The site to be covered here is chemically mixed. At its center lie greasy aromatic side chains, target F25 and F50, with P27, Y28 and F31 close by. Around them runs a charged rim: bases such as K33, R34, K37 and R55, and acids such as E59, E65 and D112. A binder has to bury the greasy part without leaving the charges unanswered.

The target is a glutaredoxin from Halothiobacillus, a member of a family of small redox enzymes, and the binder is an antibody Fv. All structures and binding effects below are computed estimates, and none has been tested in the laboratory.

Target: MSEQTGSSSDTSSDVPIVEVYLSAFCPYCHFAKRLLKEQGLEFSTISVDFHSDRRAEMEQRSGRETVPQIFIGQTHVGGYDDLSALVSSGKLPALLEKERTRPHIQPNVQPDVHE

Starting antibody, heavy chain (HC) then light chain (LC): VH: QVQLQQSGAELVKPGASVKLSCKASGYTSTNYTFYWVKQRPGQGLEWIGEIYLYNGNTNFNEKFKSKATLTVDKSSSTAYMQLSSLTSEDSAVYYCTRLYGSLYWGQGTLVTVSA VL: DIQMTQSPASLSVSVGETVTITCRASENIDNALAWYQQKQGKSPQLLVYAASKLLDGVPSRFSGSGSGTQYSLKINSLQSEDFGSYYCQHSILTPWTFGGGTKLEIK

A model of the two together, with the target as the first chain:
């Protein structure tokens, strides 16, 4: 291939960014993380514990007050039940492909941990 | 200031029931998760169960599922735990907690079951 | 249910010493681990959450560490106000079980 696509730093950019707003005191948040790992997805976590700005951001982005809230690229998937339904319906690959071709839009606050 | 005020000490007879209360004040959020913890004198802490204010769903430690009933009153921001069929093993301090962005503990309610 | 094995059950130590308290979970809890301090006659107070995150206002002499099934709370240069009982608790799955506790006493 003669086209220069040449940034080796972009190797992992073939998958959309996955973000999870969560709490350490939240069983469904663990279920969501486990399910994402089972699908082979890397994700960043944004803890809302003791961070009112992060909770406000989650509420603004999702329209929801509960954790977890999961974003794949620009798509708000929802909470654990929504992620579980997405996986069991077989629609996750189509969403990943759709979001792979879209620009990433970062949240205002920094993620805590990439997993 | 967020505060959790628990009801006063209870002295009850075996076989009776008691209803403990936990009132949240100083906060206006509509979504609370309350959970309850038992501590017998000189012993550790046991998680009893939780109630989601948002939808009224409960999760219990199986040990307490037939012992405790959890309810909530949104209009007064008050969580309730009813303990039934009391025995001396139920003599303990009972704490409520509230989890929403921060973790708060009530002052505890002493329940003494005495014939 | 996930069991939390906390050790030691008690310690008698002097001000200025360094203390380490450990918790072992019966299965992976993925850093969903909190540490509490309880003074006699009072409710528990959160010190550390998510295994290693220190709650604002908790002195920096406290630190949490660990992963998987093995976790520790360390207190450097113990102060007189640090005596009391300490508990770990996981929050990965319900029920959220506590460790058996560690009573930290003045020598």
């Amino acid at each position: 291939m003669s086209e220069q696509t040449g940034s080796s730093s972009d190797t992992s950019s073939d998958v959309p960014i996955v973000e999870v707003y969560l709490s350490a005191f939240c069983p469904y948040c663990h279920f969501a993380k486990r399910l994402l790992k089972e699908q082979g997805l890397e994700f960043s976590t944004i803890s809302v514990d003791f961070h009112s700005d992060r909770r406000a951001e989650m509420e603004q982005r999702s329209g929801r007050e509960t954790v977890p809230q999961i974003f794949i690229g620009q798509t708000h998937v929802g909470g654990y039940d929504d992620l579980s339904a997405l996986v069991s319906s077989g629609k996750l690959p189509a969403l990943l492909e759709k979001e792979r071709t879209r620009p990433h839009i970062q949240p205002n606050v920094q993620p805590d941990v990439h997993e | 200031q967020v505060q959790l005020q628990q009801s006063g000490a209870e002295l009850v007879k075996p076989g009776a029931s008691v209803k403990l209360s936990c009132k949240a004040s100083g906060y206006t959020s509509t979504n609370y998760t309350f959970y309850w913890v038992k501590q017998r004198p000189g012993q550790g802490l046991e998680w009893i169960g939780e109630i989601y204010l948002y939808n009224g769903n409960t999760n219990f430690n199986e040990k307490f599922k037939s012992k405790a009933t959890l309810t909530v009153d949104k209009s007064s921001s008050t969580a309730y735990m009813q303990l039934s069929s009391l025995t001396s093993e139920d003599s303990a301090v009972y704490y409520c907690t509230r989890l929403y962005g921060s973790l708060y503990w009530g002052q505890g309610t002493l329940v003494t079951v005495s014939a | 249910d996930i069991q939390m094995t906390q050790s030691p059950a008690s310690l008698s130590v002097s001000v200025g010493e360094t203390v380490t308290i450990t918790c072992r979970a019966s299965e992976n809890i993925d850093n969903a681990l909190a540490w509490y301090q309880q003074k006699q006659g009072k409710s528990p107070q959160l010190l550390v959450y998510a295994a290693s995150k220190l709650l604002d206002g908790v002195p920096s002499r406290f630190s949490g560490s660990g992963s998987g099934t093995q976790y520790s709370l360390k207190i450097n240069s113990l102060q007189s106000e640090d005596f009391g009982s300490y508990y770990c608790q996981h929050s990965i799955l319900t029920p959220w079980t506590f460790g058996g506790g560690t009573k930290l006493e003045i020598k």

Numbering is sequential along each chain, not an antibody scheme. The starting antibody is the first "current lead", and each mutant is compared with the lead of its moment. Try to guess each outcome before reading on.

## Mutant 1: HC position 100, LC positions 92 and 96

This mutant combined Y to W at HC position 100, I to F at LC position 92 and W to F at LC position 96. HC Y100 packed against target R55 and hydrogen-bonded to target E59. LC I92 lay on target H30, and LC W96 covered target F25 and P27.

Predicted binding was much weaker, and the lead stayed as it was. The model settled on no reliable pose, so new contacts cannot be read. One plausible factor is that tryptophan lacks the hydroxyl of tyrosine, but the three mutations cannot be separated.

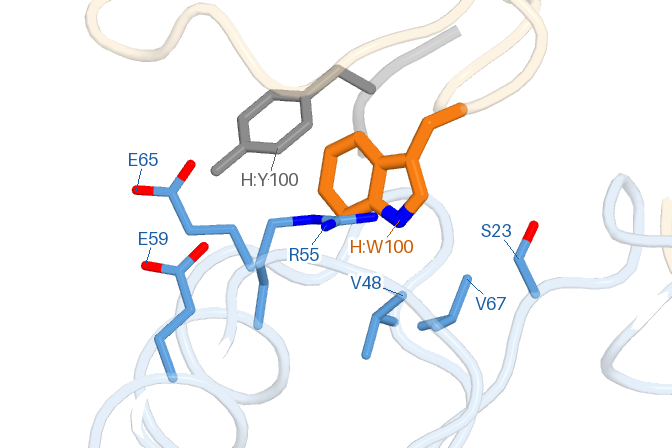
Close-up of HC Y100W laid onto the earlier design's pose, with the old side chain in gray, the new one in orange and target residues including R55 and E59 in blue. Dashes in these pictures mark polar contacts in a single prediction; the text follows the consensus of the predictions, so the two can differ.

## Mutant 2: LC position 91

Here a single mutation, S to G at LC position 91, was made in the third light-chain loop. The serine side chain hydrogen-bonded to the backbone of target A24 and also touched target F25.

The result was much weaker predicted binding, so S91 was kept. Again no trustworthy pose emerged. Glycine has no side chain to offer either contact, which probably explains much of the loss.

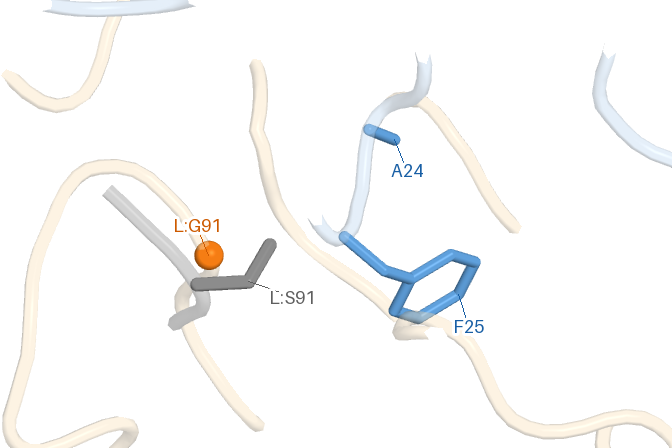
Close-up of LC S91G laid onto the earlier design's pose, with target A24 and F25.

## Mutant 3: HC position 99, LC positions 49 and 92

Three mutations came together: L to E at HC position 99, Y to E at LC position 49 and I to L at LC position 92. HC L99 packed on target F25. LC Y49 spanned target F25, D49 and F50, while LC I92 sat on target H30.

Predicted binding became much weaker and the lead was unchanged, with no dependable pose to inspect. The two glutamates likely hurt by placing negative charge against aromatic rings, and in one case near the acidic target D49.

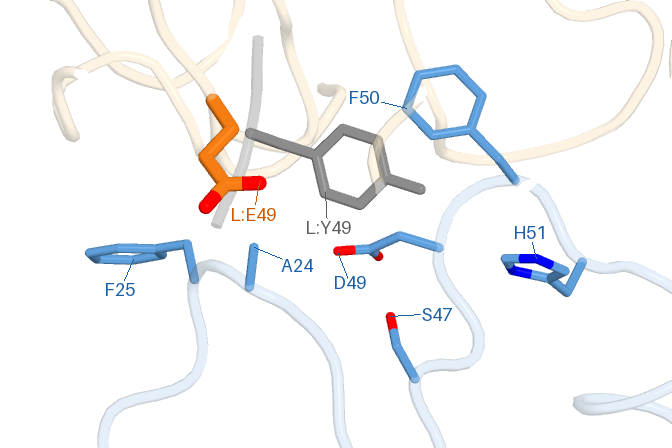
Close-up of LC Y49E, with target residues including F25, D49 and F50.

## Mutant 4: HC positions 30 and 99, LC position 55

The mutations were T to Y at HC position 30, L to V at HC position 99 and L to W at LC position 55. HC T30 had no lasting contact with the target. HC L99 packed on target F25, and LC L55 on target F50.

This mutant too was predicted to bind much more weakly, and it was set aside. Without a reliable pose, the cause stays open. Changes of side-chain size at two greasy contacts may have disturbed the fit.

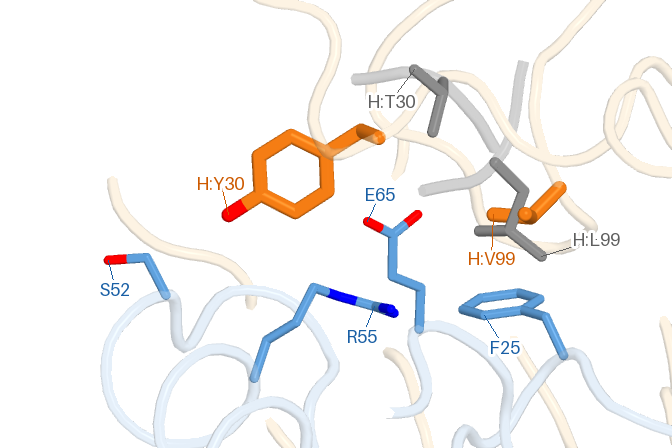
Close-up of HC L99V and HC T30Y laid onto the earlier design's pose, with target residues including F25 and E65.

## Mutant 5: LC position 94

One mutation was made, T to Y at LC position 94, in the third light-chain loop. The threonine only grazed target P27.

Predicted binding was stronger, and Y94 was carried into the current lead. The tyrosine now packed firmly against target P27. An aromatic ring offers a proline far more surface than threonine can, which is the likely reason.

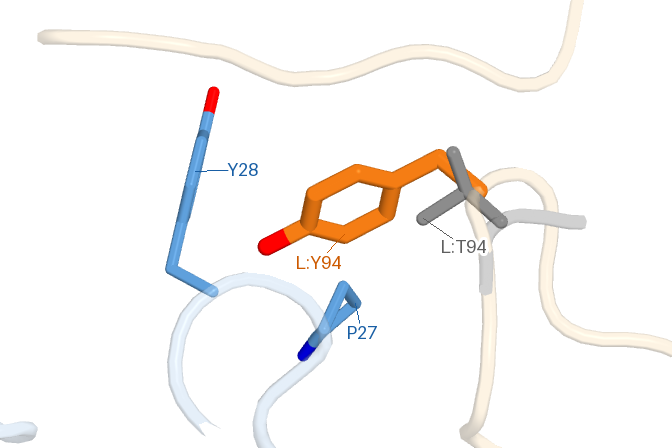
Close-up of LC T94Y, with target P27 and Y28.

## Mutant 6: HC positions 99 and 103, LC position 94

This mutant carried L to I at HC position 99, L to T at HC position 103 and Y to F at LC position 94. HC L99 packed on target F25, HC L103 lightly touched target F50, and LC Y94 covered target P27.

Weaker predicted binding followed, and none of the three was kept. HC I99 now made only slight contact with target F25, and neighboring HC S102 lost its packing on target F50, although HC T103 gained some there. LC F94 still covered P27. Poorer cover of the central aromatics may be to blame, but the mutations were not isolated.

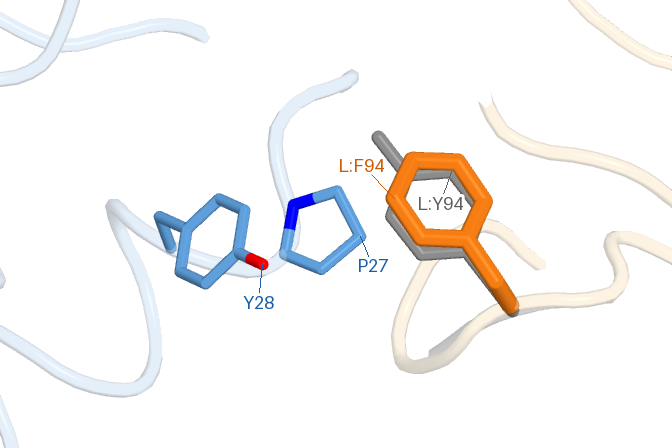
Close-up of LC Y94F, with target P27 and Y28.

## Mutant 7: HC positions 31 and 33, LC position 32

Next came N to G at HC position 31, T to S at HC position 33 and A to G at LC position 32. The HC N31 side chain hydrogen-bonded to the backbone of target E65 and packed on that residue. HC T33 had no lasting contact, and LC A32 only brushed target A24.

Predicted binding was stronger, and all three mutations entered the current lead. HC G31 now hydrogen-bonded to E65 through its own backbone. HC T30 added backbone and side-chain hydrogen bonds to E65, and HC Y54 packed on target T66. Glycine's flexibility may have helped this loop settle around E65, though the share of each mutation is unknown.

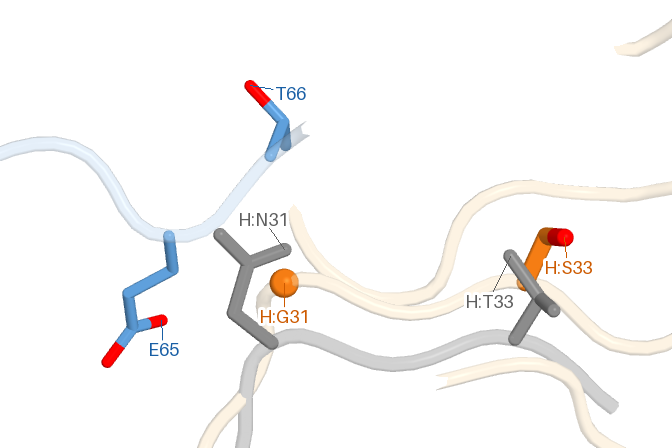
Close-up of HC N31G and HC T33S, with target E65 and T66.

## Mutant 8: HC position 100, LC positions 92 and 94

The changes were Y to Q at HC position 100, I to Y at LC position 92 and Y to L at LC position 94. HC Y100 held target R55 and E59, LC I92 lay on target H30, and LC Y94 packed on target P27 and Y28.

Predicted binding was much weaker, so the lead did not move. LC Y92 kept H30 and even gained a hydrogen bond to target R34. Against that, HC Q100 lost E59 and most of R55, and LC L94 lost Y28. The loss of two aromatic side chains is a likely reason.

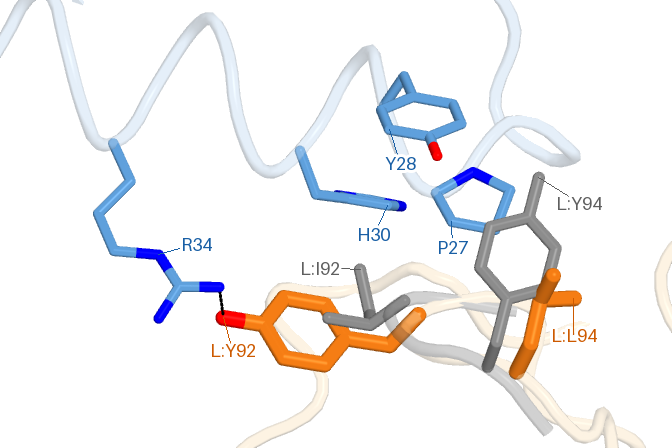
Close-up of LC I92Y and LC Y94L, with target P27, Y28, H30 and R34.

## Mutant 9: HC positions 31, 54 and 100

All three mutations fell in the heavy chain: G to N at position 31, Y to G at position 54 and Y to P at position 100. G31 hydrogen-bonded to target E65 through its backbone, Y54 packed on target T66, and Y100 held target R55 and E59.

The prediction was much weaker binding, and the lead stood. The whole pose shifted. HC N31 still bonded to the backbone of E65, but HC S29 and T30 lost their hydrogen bonds to that residue, G54 touched nothing, and P100 made only slight contacts. Proline cannot replace tyrosine's ring and hydroxyl, which probably contributed.

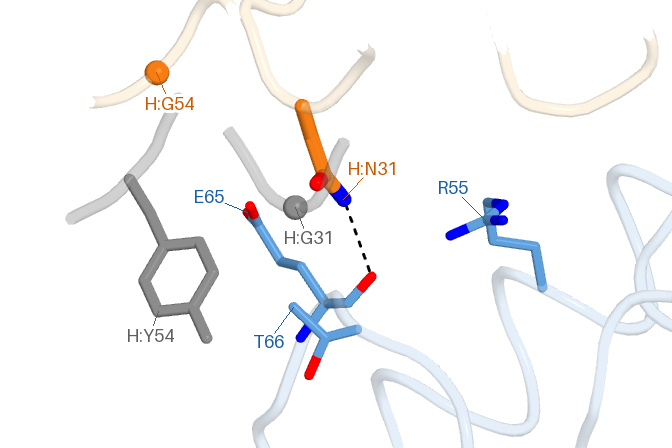
Close-up of HC G31N and HC Y54G, with target R55, E65 and T66.

## Mutant 10: LC position 94

Y to F at LC position 94 was now tested alone. The tyrosine packed on target P27 and Y28.

Predicted binding was weaker, and Y94 stayed. The phenylalanine kept both contacts, while HC L103 lost its packing on target F25. Only a hydroxyl had been removed, so that group seems to matter, but the contacts do not show how.

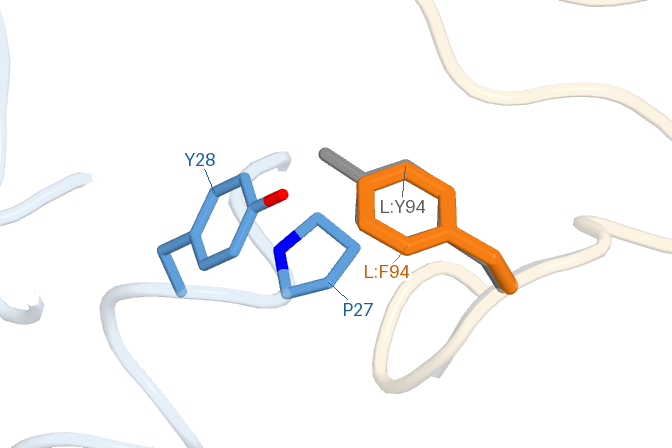
Close-up of LC Y94F, with target P27 and Y28.

## Mutant 11: LC position 30

The mutation was D to E at LC position 30, in the first light-chain loop. The aspartate formed a salt bridge with target K37 and lay near the like-charged target E115.

Predicted binding was essentially unchanged, and D30 was retained. The glutamate made its salt bridge with target R34 instead. Both residues are acidic and the target is rich in bases here, so one partner probably substituted for another.

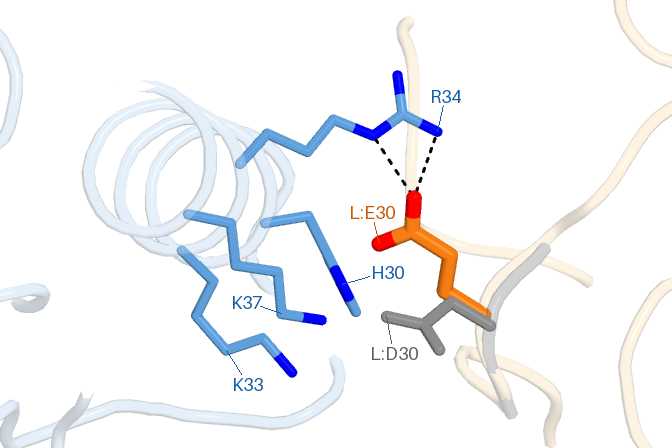
Close-up of LC D30E, with target H30, K33, R34 and K37.

## Mutant 12: HC positions 29, 30 and 54

This mutant joined S to L at HC position 29, T to Y at HC position 30 and Y to S at HC position 54. S29 and T30 both hydrogen-bonded to target E65, and Y54 packed on target T66.

It was predicted to bind more weakly, and the lead was kept. L29 and S54 made no lasting contact, and Y30 packed on E65 without the earlier hydrogen bonds. HC Y100 also lost its bond to target E59. Acidic E65 probably favors the small polar side chains that were removed.

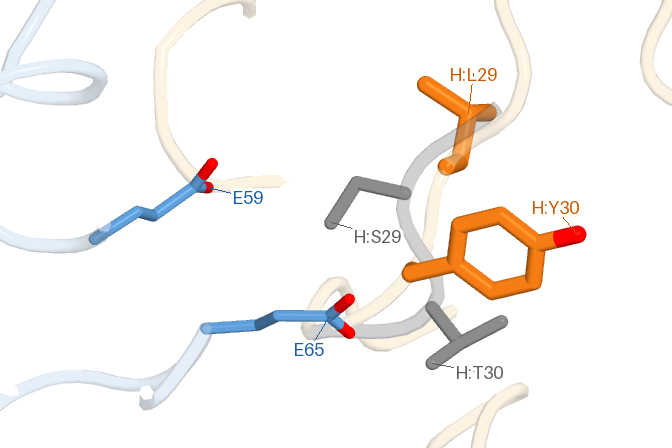
Close-up of HC T30Y and HC S29L, with target E59 and E65.

## Mutant 13: HC position 100, LC positions 92 and 94

Here Y became E at HC position 100, I became Y at LC position 92 and Y became V at LC position 94. The old residues held target R55 and E59, target H30, and target P27 and Y28, respectively.

Much weaker predicted binding resulted, with no change of lead. LC Y92 packed on H30 and R34 and hydrogen-bonded to R34, but HC E100 only skimmed R55 and LC V94 barely reached P27. A glutamate facing target E59 likely suffers from like charge.

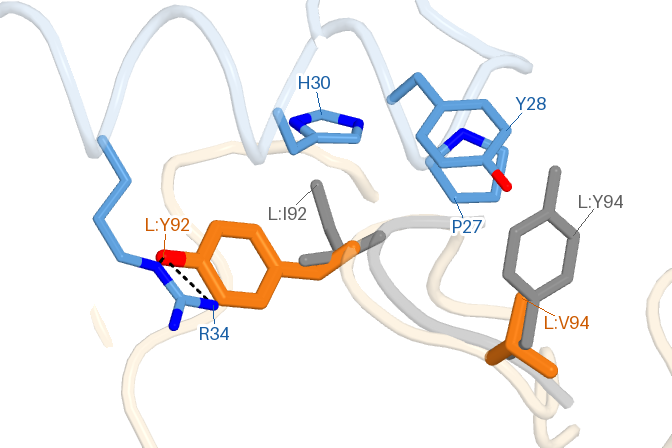
Close-up of LC I92Y and LC Y94V, with target P27, Y28, H30 and R34.

## Mutant 14: HC position 54, LC positions 92 and 93

The set was Y to S at HC position 54, I to V at LC position 92 and L to N at LC position 93. HC Y54 packed on target T66, LC I92 on target H30 and LC L93 on target F31.

Predicted binding was stronger, and all three joined the current lead. LC V92 and N93 kept their partners, whereas HC S54 lost T66. The contacts do not explain the gain, and no single mutation can claim it.

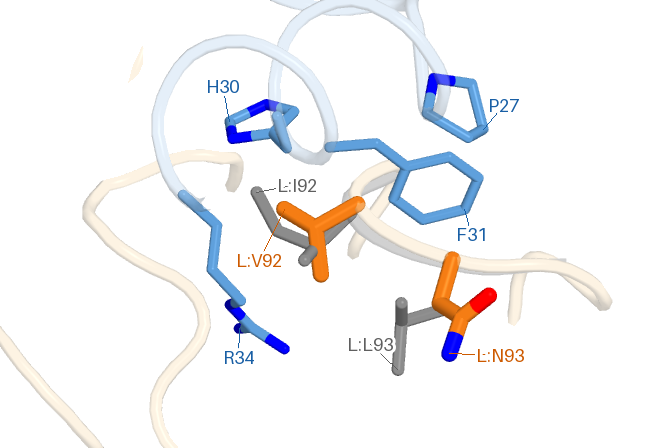
Close-up of LC I92V and LC L93N, with target P27, H30, F31 and R34.

## Mutant 15: LC position 96

A single mutation, W to K at LC position 96, replaced a large aromatic side chain that packed on target F25 and P27.

Predicted binding was stronger, and K96 entered the current lead. The lysine hydrogen-bonded to the backbone of F25 and still packed on P27. This came despite the loss of LC D30's salt bridge to target K33 and LC S91's hydrogen bond to A24. Lysine's long chain probably supplies both greasy contact and a polar end.

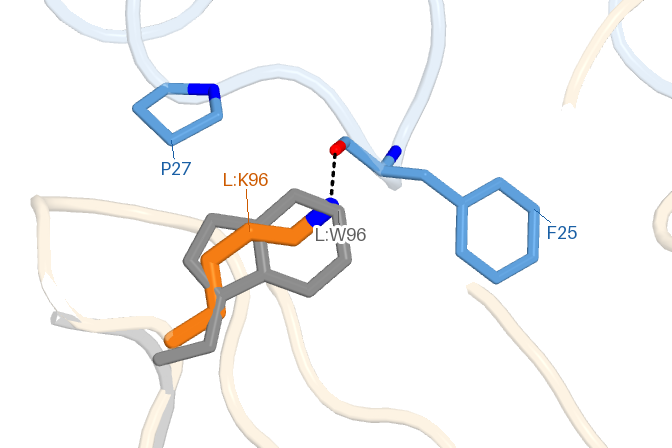
Close-up of LC W96K, with target F25 and P27.

## Mutant 16: HC position 52

Y to F at HC position 52 removed one hydroxyl from a residue that had no lasting contact with the target.

Predicted binding was essentially the same, and Y52 was kept. The phenylalanine did pack on target Y28, but this extra contact brought no visible benefit.

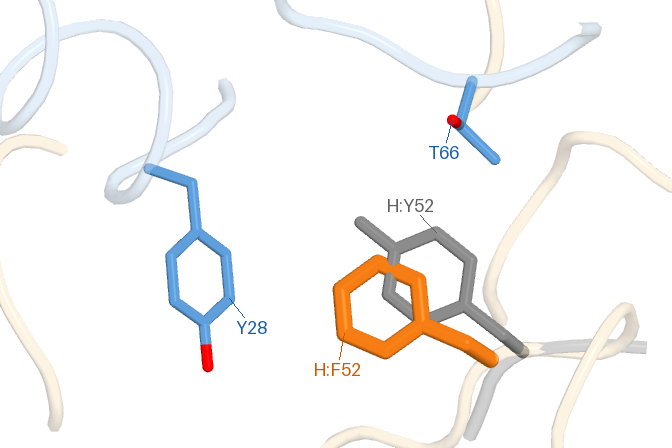
Close-up of HC Y52F, with target Y28 and T66.

## Mutant 17: HC positions 53 and 102, LC position 32

The last combination was L to P at HC position 53, S to G at HC position 102 and G to A at LC position 32. HC L53 had no lasting contact, HC S102 packed on target F50, and LC G32 just grazed target H30.

Predicted binding hardly changed, and the lead was kept. LC A32 packed on H30 and HC L103 regained F25, but HC G102 nearly lost F50 and HC G31 lost its bond to E65. Gains and losses may simply have offset each other.

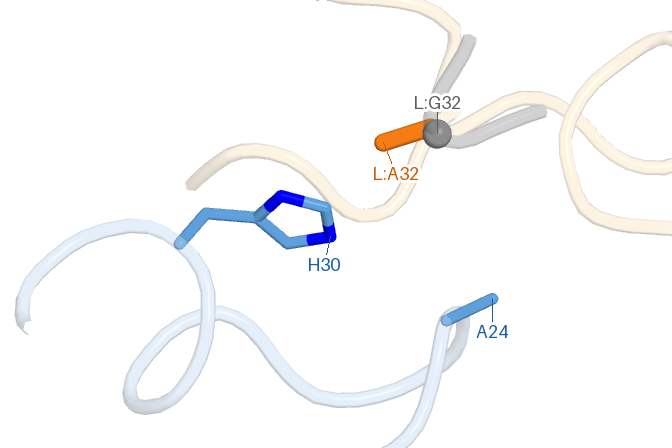
Close-up of LC G32A, with target A24 and H30.

## The overall best design

The best design was the lead set by mutant 15. It carried HC N31G, T33S and Y54S, with LC A32G, I92V, L93N, T94Y and W96K, and its predicted binding was much stronger than that of the starting antibody.

Final antibody, HC then LC: VH: QVQLQQSGAELVKPGASVKLSCKASGYTSTGYSFYWVKQRPGQGLEWIGEIYLSNGNTNFNEKFKSKATLTVDKSSSTAYMQLSSLTSEDSAVYYCTRLYGSLYWGQGTLVTVSA VL: DIQMTQSPASLSVSVGETVTITCRASENIDNGLAWYQQKQGKSPQLLVYAASKLLDGVPSRFSGSGSGTQYSLKINSLQSEDFGSYYCQHSVNYPKTFGGGTKLEIK

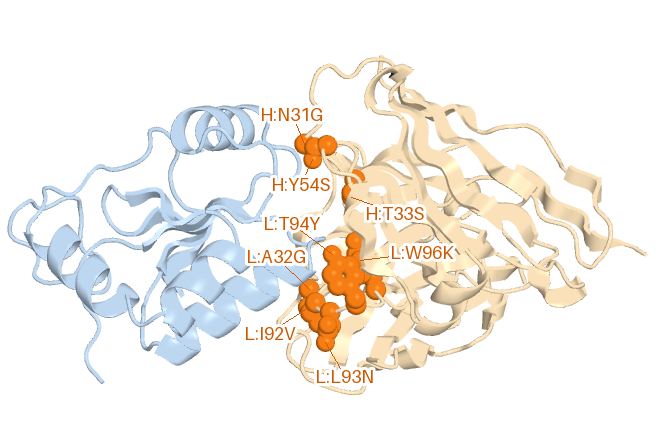
The whole final complex, with the target in pale blue, the binder in pale orange and the side chains that differ from the start as orange spheres.

## What this target wants from a binder

The predictions favored a greasy center with polar edges. HC L99, LC L46, LC Y49 and LC L55 covered target F25 and F50. Every mutant that altered L99, Y49 or L55 was predicted to be weaker, though always in combination, so keeping them is prudent rather than proven. Acidic side chains look especially risky there.

At LC position 94 the evidence was firmer: tyrosine beat threonine and phenylalanine in single mutations, so a ring with a hydroxyl is favored beside P27 and Y28. At LC position 96, lysine beat tryptophan. LC position 91 needed its serine rather than glycine, even though its bond to A24 was absent from the final model.

HC Y100 served R55 and E59, and W, Q, P and E there all appeared in much weaker mutants, each with other changes. Around E65, small residues at HC positions 29 to 31 that can hydrogen-bond were favored, and bulky replacements at 29 and 30 are best avoided. LC position 92 suited a small greasy residue on H30; tyrosine gained R34 there but appeared only in weaker combinations. LC position 30 accepted either acid.

The broader lesson is that added contacts did not guarantee stronger predicted binding; the character of the side chain mattered as well.